# A minibinder against a CBS domain-containing protein from Actinomycetes

A cysteine sits at the end of a leucine-rich strand in the binding site of this target, a CBS domain-containing protein from Actinomycetes. A basic loop follows it, and a proline-containing loop lies elsewhere in the site. A 66-residue helical minibinder was mutated against this surface. All structures and binding effects were computed, not measured, and may be mistaken.

Target sequence: MVADPKTLPSHASVTAARDAFADEHVHLLLLVEGRELVGTLTRDDLAGEHPPQMSALDLATLEGRVIAPDVPLDEAGARMRDTGRRRLAVVDGEGRLLGLLCLKRHGRGFCTAEDLASRRSSQA

Starting binder sequence: SNNGEEMDEEEASMASYYLIQGVLKGMTLEEIREYLREVDEELYVLFEANPEWFREEYEKYKRILQ

Predicted structure:
Amino acid sequence: MVADPKTLPSHASVTAARDAFADEHVHLLLLVEGRELVGTLTRDDLAGEHPPQMSALDLATLEGRVIAPDVPLDEAGARMRDTGRRRLAVVDGEGRLLGLLCLKRHGRGFCTAEDLASRRSSQA
Amino acid sequence: SNNGEEMDEEEASMASYYLIQGVLKGMTLEEIREYLREVDEELYVLFEANPEWFREEYEKYKRILQ
Repeated sequence: MVADPKTLPSHASVTAARDAFADEHVHLLLLVEGRELVGTLTRDDLAGEHPPQMSALDLATLEGRVIAPDVPLDEAGARMRDTGRRRLAVVDGEGRLLGLLCLKRHGRGFCTAEDLASRRSSQA
Repeated sequence: SNNGEEMDEEEASMASYYLIQGVLKGMTLEEIREYLREVDEELYVLFEANPEWFREEYEKYKRILQ
């Protein structure tokens, strides 16, 4: 899962995006034009009623969901805590998608004890 | 992996992030391993336990990033 994020073309419909999210392992959907990342989507972004032919890009955003590959991991982790995001698309200076950074669990030095407690409470 | 829990998704994504950074800097896989030893002991241990995974991932990013 780490190196092969789920992508769709930039012109993908809402229906296509929902179909991609039928795979329960997909948490962030990446819209690309060629190799360029032009949008991201979560299941929440697709929630509610939308026309099936609507462009998924119209519901997508890049804000708070991208990071440059040269950002140190501790700084990346701090950004993820600040935004509440567990996944960031790794994008170079030309806007090309390189991969996906996922920091869901602790034990690697960046998540707080508070973050862990939140996850376990939700499970109950 | 056939060993199971050698890396969960978070650990693998962190490892891949270091591999991307190393490839972009022109580092060899051995240089990346040595770097991990200095900056992320837990990932270094995972590298030592999963050398084939790290090699395959490194080669993938070499092809992608050129």

## Helix 1 and its surroundings

Introduced into the binder, M14R/Y17K gave a predicted affinity that was lower than that of the starting design. Both positions lie in helix 1. Met14 had packed against the target's Leu73 and Leu103. Tyr17 had rested on the target's Pro69, Val71, Leu73, Val90 and Leu101 while hydrogen bonding to the backbone of Ala68 and Val71. The variant had no reliable pose, plausibly because positive charges suit this hydrophobic surface poorly.

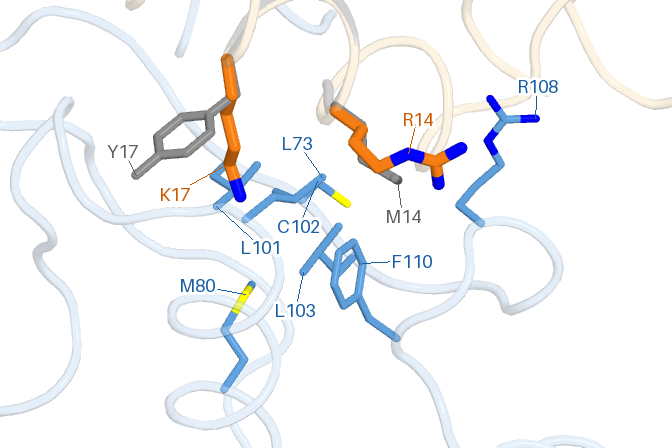
Y17K and M14R laid onto the earlier pose, with old side chains in gray, new ones in orange and target residues, including Leu73, Leu101 and Leu103, in blue. Only one of the repeated predictions is pictured each time, with dashes for its possible hydrogen bonds; the text counts only contacts that most of the models share.

The E11T/E57R variant was predicted to bind less avidly than the best design so far, still the starting sequence. The binder's Glu11, in helix 1, had no stable contact, and Glu57, in helix 4, only grazed the target's Ala3. Such sparse contacts did not explain why the variant could not be placed with confidence.

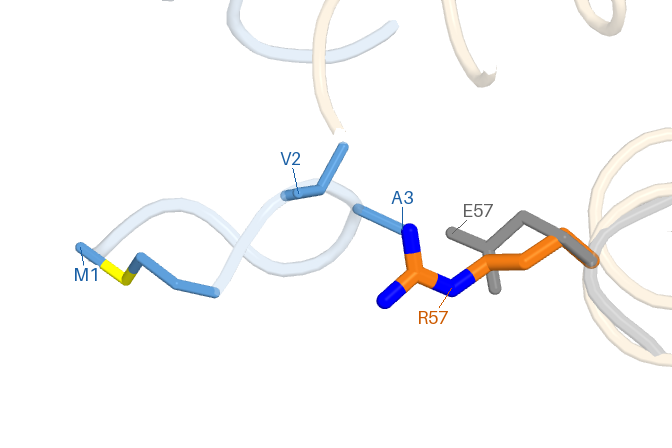
E57R laid onto the earlier pose, beside target Met1, Val2 and Ala3.

The predicted outcome of Q21R/E42R for engagement of the target was a loss. The binder's Gln21, in helix 1, had hydrogen bonded to the backbone of the target's Pro69 and Val71, whereas Glu42, in helix 3, had no lasting partner. No dependable pose emerged. A glutamine amide can both donate and accept hydrogen bonds, an arrangement that the longer arginine, a donor only, may have failed to reproduce.

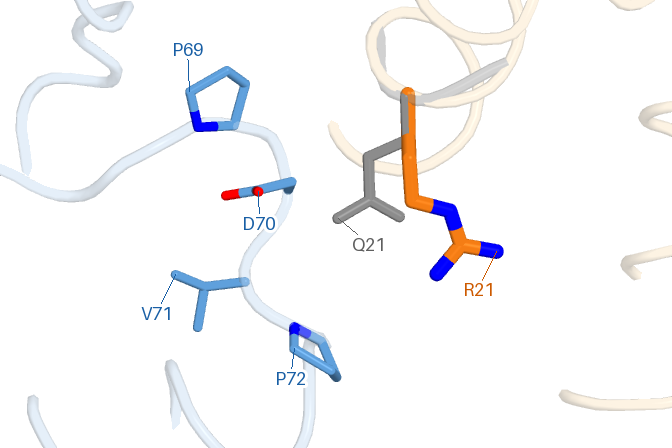
Q21R laid onto the earlier pose, beside target Pro69, Asp70, Val71 and Pro72.

Bearing M14E/E57R, the binder was predicted to bind less strongly. Its pose was again uncertain. A carboxylate would be a poor replacement for Met14 against the target's Leu73 and Leu103, but E57R had also appeared in an earlier unfavorable design, so either mutation could have been responsible.

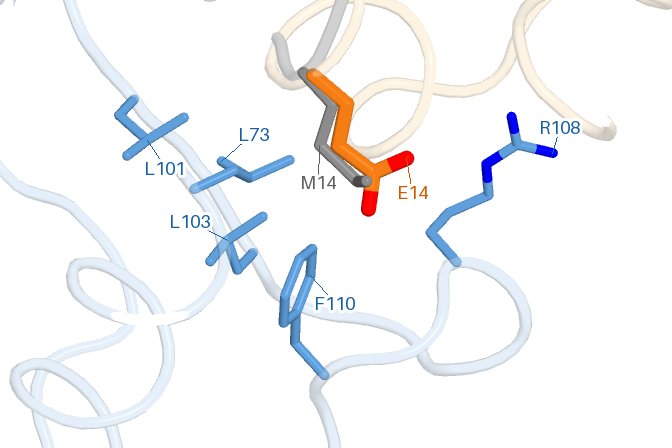
M14E laid onto the earlier pose, near target Leu73, Leu101 and Leu103.

With E9K/E11R/D40F, the computed affinity was compromised. The binder's Glu9, in helix 1, had formed a salt bridge with the target's Arg87 and packed against Met1 and Cys102. Neither Glu11 nor the binder's loop residue Asp40 had a steady partner. The variant did not settle into a clear pose, perhaps because reversing charges near Arg87 turned attraction into repulsion.

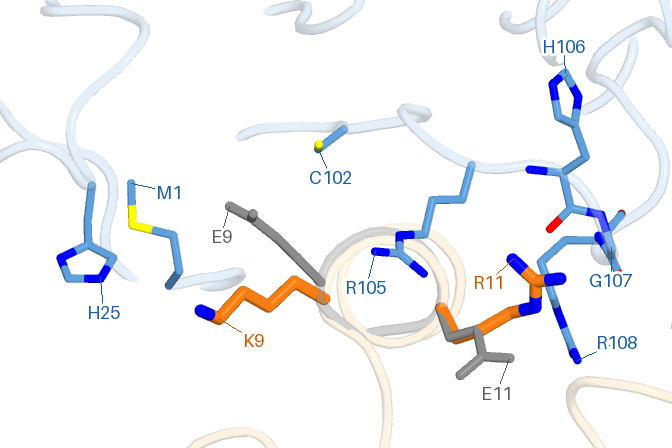
E9K and E11R laid onto the earlier pose, near target Met1, Cys102, Arg105 and Arg108.

## The rim of the interface

The E42W/E57N variant was expected to bind more avidly than the starting design, and it became the best design so far. Neither Trp42 nor Asn57 held a steady contact with the target, and the faint touch of position 57 on the target's Ala3 disappeared. The contacts therefore gave no explanation for the gain.

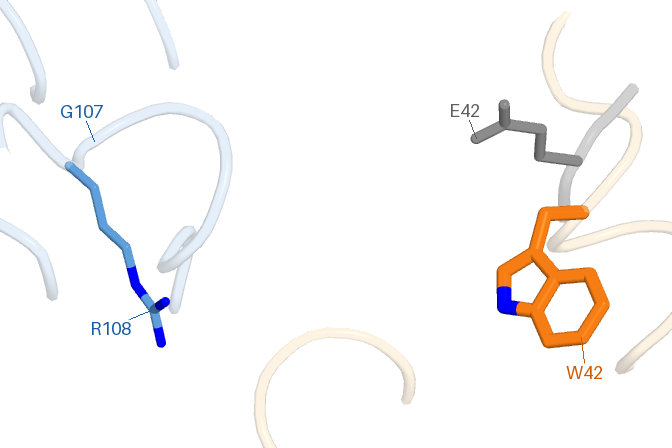
E42W, with target Gly107 and Arg108.

For E5L/L46E, the modelled outcome was a loss of engagement. The binder's position 5, in the loop before helix 1, and position 46, in helix 3, had no regular target contact before or after mutation. Replacing a helical leucine with a charge might have disturbed the binder's own packing, but the interface offered no evidence.

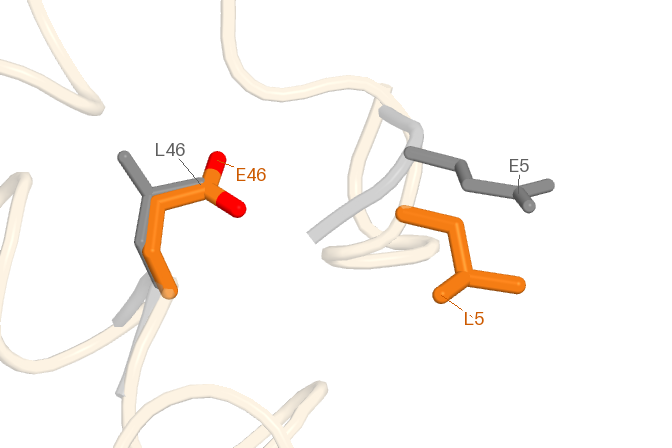
E5L and L46E, with the old binder laid onto the new pose and no target residue close enough to be drawn.

Carrying E5L/M14L/L24R, the binder was predicted to hold the target less strongly. Leu14 kept the contact with the target's Leu73 but lost the one that methionine had made with Leu103. Arg24, in helix 1, packed on the target's Pro69 as leucine had, and Leu5 remained unengaged. The binder's Trp42 gained a contact with the target's Asp115. The missing Leu103 contact and the new charge beside a proline were both possible causes.

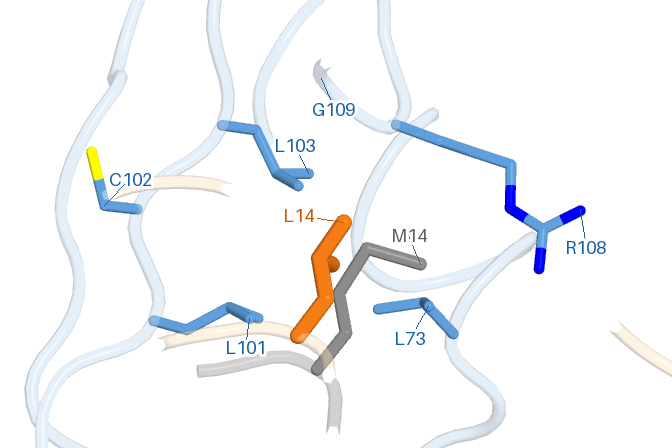
M14L, near target Leu73, Leu101 and Leu103.

Introducing E5L/L24M/L29P gave an improved predicted affinity, and all three mutations were carried forward. Leu5 now packed against the target's Arg120, whose side chain has a nonpolar stem. Met24 preserved an uncharged contact with the target's Pro69, while position 29, in helix 2, still had no steady contact. Because E5L had also been present in two weaker designs, it could not be credited alone.

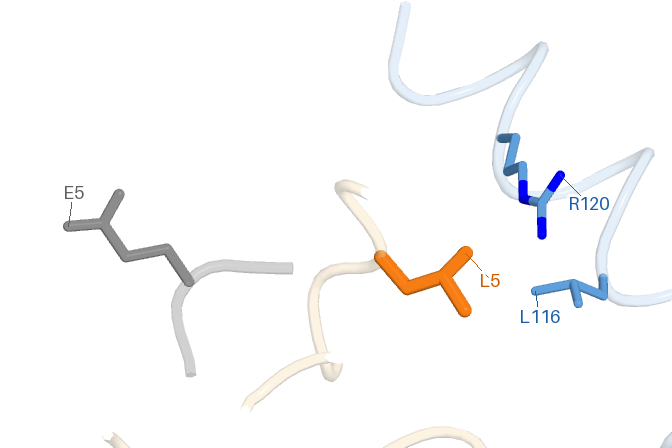
E5L, with the old binder laid onto the new pose, near target Leu116 and Arg120.

## The two ends of helix 1

The Q21W/L43E variant was expected to bind far less avidly than the best design so far. It could not be positioned reliably. A bulky indole was unlikely to reproduce the hydrogen bonds from Gln21 to the backbone of the target's Pro69 and Val71. The binder's Leu43, in helix 3, had no stable target contact, although a charge there may have affected the fold.

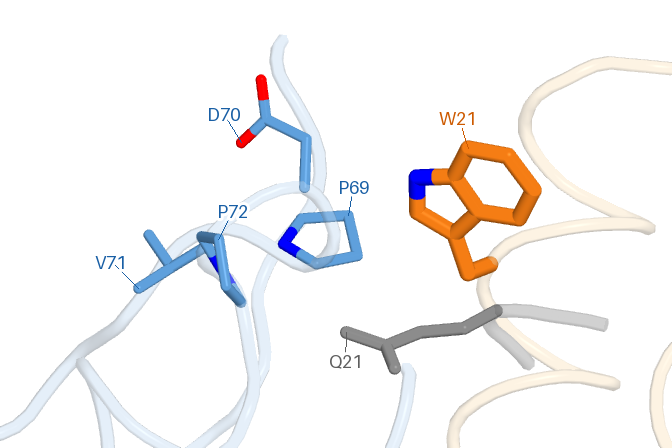
Q21W, beside target Pro69, Asp70, Val71 and Pro72.

The computed outcome of E6V/E9N/Q21I was a large loss, with no trustworthy pose. The binder's loop residue Glu6 had only brushed the target's Arg119 and Gln123. Asn9, however, lacked the charge that had paired with the target's Arg87, and the Ile21 side chain could not hydrogen bond to the Pro69 loop. Removing polar anchors from both ends of helix 1 probably left it poorly located.

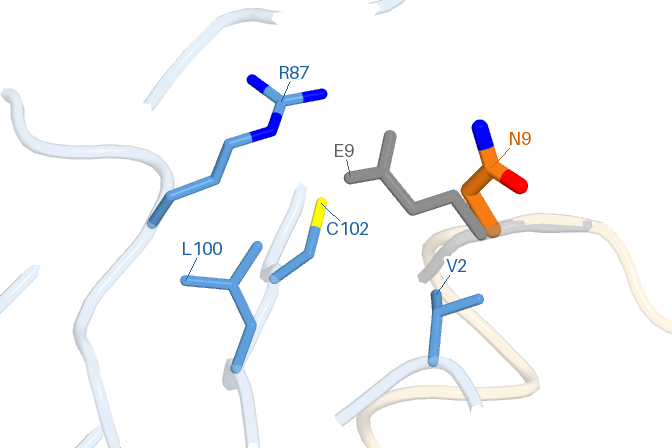
E9N laid onto the earlier pose, near target Val2, Arg87, Leu100 and Cys102.

Bearing E9Y/E10Q/A12Y, all in helix 1, the binder was predicted to bind much less strongly. Tyr9 packed on the target's Ala3, giving up the Arg87 salt bridge and the contacts with Val2 and Cys102. Gln10 retained the glutamate's packing on the target's Cys102, Leu103 and Lys104 and its hydrogen bond to the Lys104 backbone. Tyr12 touched the target's Val2, as alanine had. The binder's Met14 also lost the target's Leu103, which, together with the broken salt bridge, may have accounted for the decline.

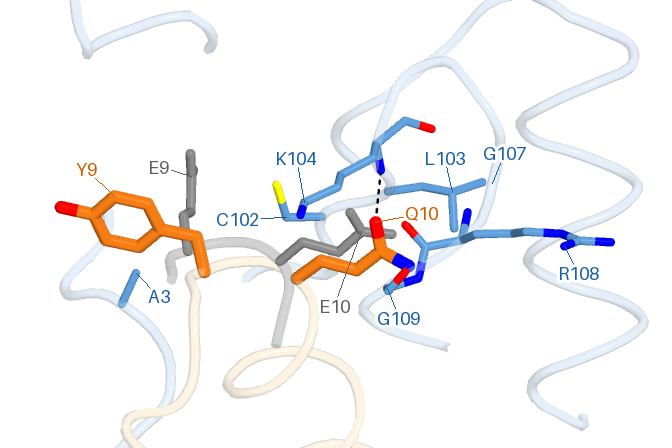
E10Q and E9Y, near target Ala3, Cys102, Leu103 and Lys104.

With E6H/M24E in the binder, the predicted affinity was severely compromised. No convincing pose remained. Glu6 had been marginal, but Met24 had packed on the target's Pro69. A glutamate there would bring a negative charge close to the target's Asp70, and both charged residues tried at position 24 belonged to weaker designs.

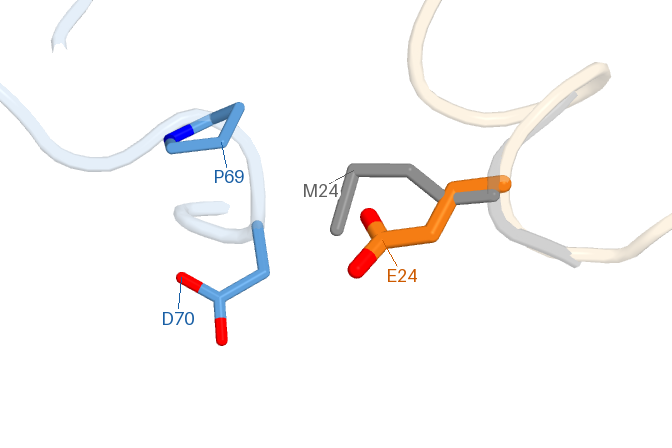
M24E laid onto the earlier pose, beside target Pro69 and Asp70.

## Hydrophobic contacts of helices 1 and 4

The M14I/I64L variant was expected to bind more avidly, and it replaced the best design so far. Ile14 kept the target's Leu103 and gave up Leu73, the reverse of what leucine had done, which suggested that Leu103 was the more valuable partner. In helix 4, Ile64 had only skimmed the target's Arg35, Arg96 and Leu98, whereas Leu64 packed on Arg35. The gain came despite the loss of a hydrogen bond from the binder's Tyr61 to the target's Leu98 backbone, and it could not be assigned to either mutation alone.

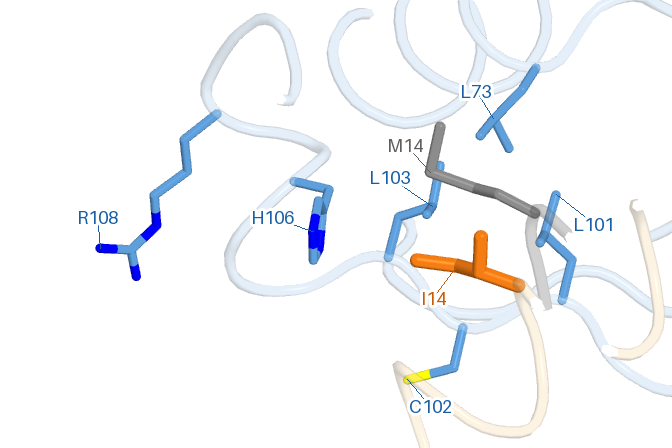
M14I, near target Leu73, Leu101 and Leu103.

The predicted outcome of L43I/L65Y for engagement was a large loss. Tyr65, in helix 4, packed on the target's Leu98 as leucine had. Ile43 acquired a contact with the target's Phe110, and the binder's Leu5 gained one with Gln123. These added contacts did not explain the result, although both replacements of Leu43 had now occurred in much weaker designs.

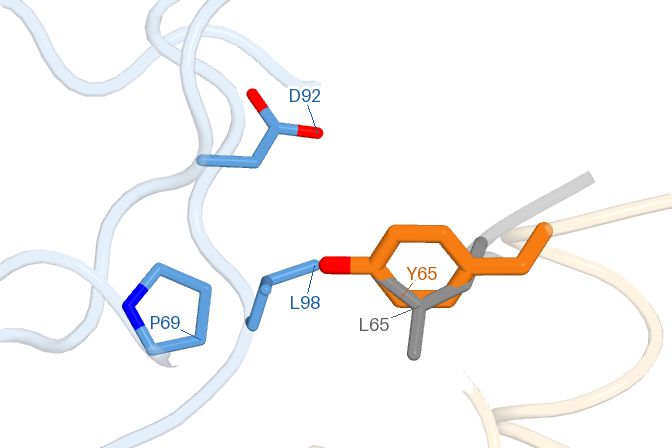
L65Y, near target Pro69, Asp92 and Leu98.

## The charged patch and its neighbors

Bearing D8E/E9I/W42T, the binder was predicted to bind less strongly. In the loop before helix 1, Asp8 had paired with the target's Arg105, whereas Glu8 paired with Lys104 and Arg119. Ile9 lost the salt bridge to the target's Arg87 and scarcely reached Cys102. Trp42, which by then packed on the target's Leu116 and Arg119, gave way to a threonine touching Cys111, Thr112 and Leu116.

Nearby, the binder's Glu6 gained a backbone hydrogen bond to the target's Arg119, and Glu11 gained a salt bridge to Lys104 and packing on Cys111. The binder's Glu10, however, lost its salt bridge to Arg105 and its hydrogen bonds to the Lys104 and Arg105 backbone. The rearranged network apparently did not compensate for the one it displaced.

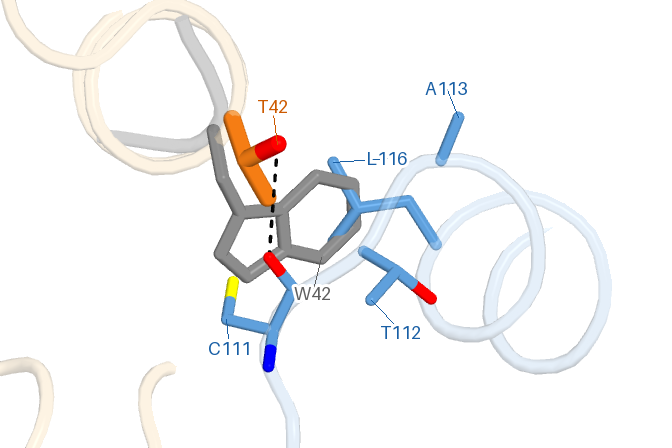
W42T, with the old binder laid onto the new pose, near target Cys111, Thr112 and Leu116.

Introduced into helix 1, E11D/S16M gave a predicted affinity that was essentially conserved, and the mutations were not retained. Asp11 kept the salt bridges that Glu11 had by then formed with the target's Arg105 and Arg119, suggesting that charge mattered more than length. Met16 packed on the target's Gly99, where serine had made no steady contact. The binder's Tyr61 packed on the target's Leu98 and regained its hydrogen bond to that backbone, without evident benefit.

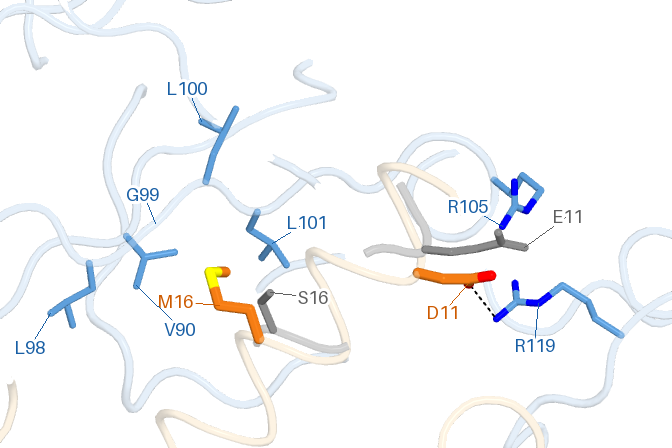
E11D and S16M, near target Leu98, Gly99, Arg105 and Arg119.

## The resulting complex

The best design overall combined E5L/M14I/L24M/L29P/E42W/E57N/I64L. It was predicted to bind far better than the starting design, and its interface was modelled with confidence.

Final binder sequence: SNNGLEMDEEEASIASYYLIQGVMKGMTPEEIREYLREVDEWLYVLFEANPEWFRENYEKYKRLLQ

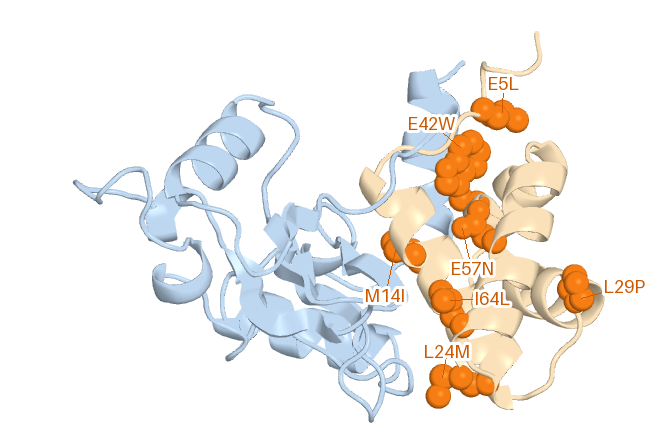
The whole final complex, with the target in pale blue, the binder in pale orange and the side chains that differ from the start as orange spheres.

## What the target wants from a binder

The predictions favored an interface carried by helix 1, beginning with an acidic cluster. The binder's Glu9 paired with the target's Arg87, Asp8, Glu10 and Glu11 with Arg105, and Glu11 also with Arg119. Every design that replaced Glu9 was predicted to be weaker, while position 11 appeared to accept either acid.

Further along, the models favored a hydrophobic residue at binder position 14 that reached the target's Leu103, and an uncharged one at 24 against Pro69. They retained Ser13, hydrogen bonded to the target's Cys102 backbone, and Tyr17 and Gln21, bonded to the backbone of the Pro69 loop, with the Tyr17 ring covering the adjacent hydrophobic patch. At the edges, the binder's Trp42 lay on the target's Leu116 and Arg119, Leu64 on Arg35 and Leu65 on Leu98.

The predictions disfavored charges at binder positions 14, 17 and 24, and replacement of Glu9, Gln21 or Leu43. Since mutations were always made in groups, these preferences remain inferences. Extra contacts alone did not ensure stronger predicted binding.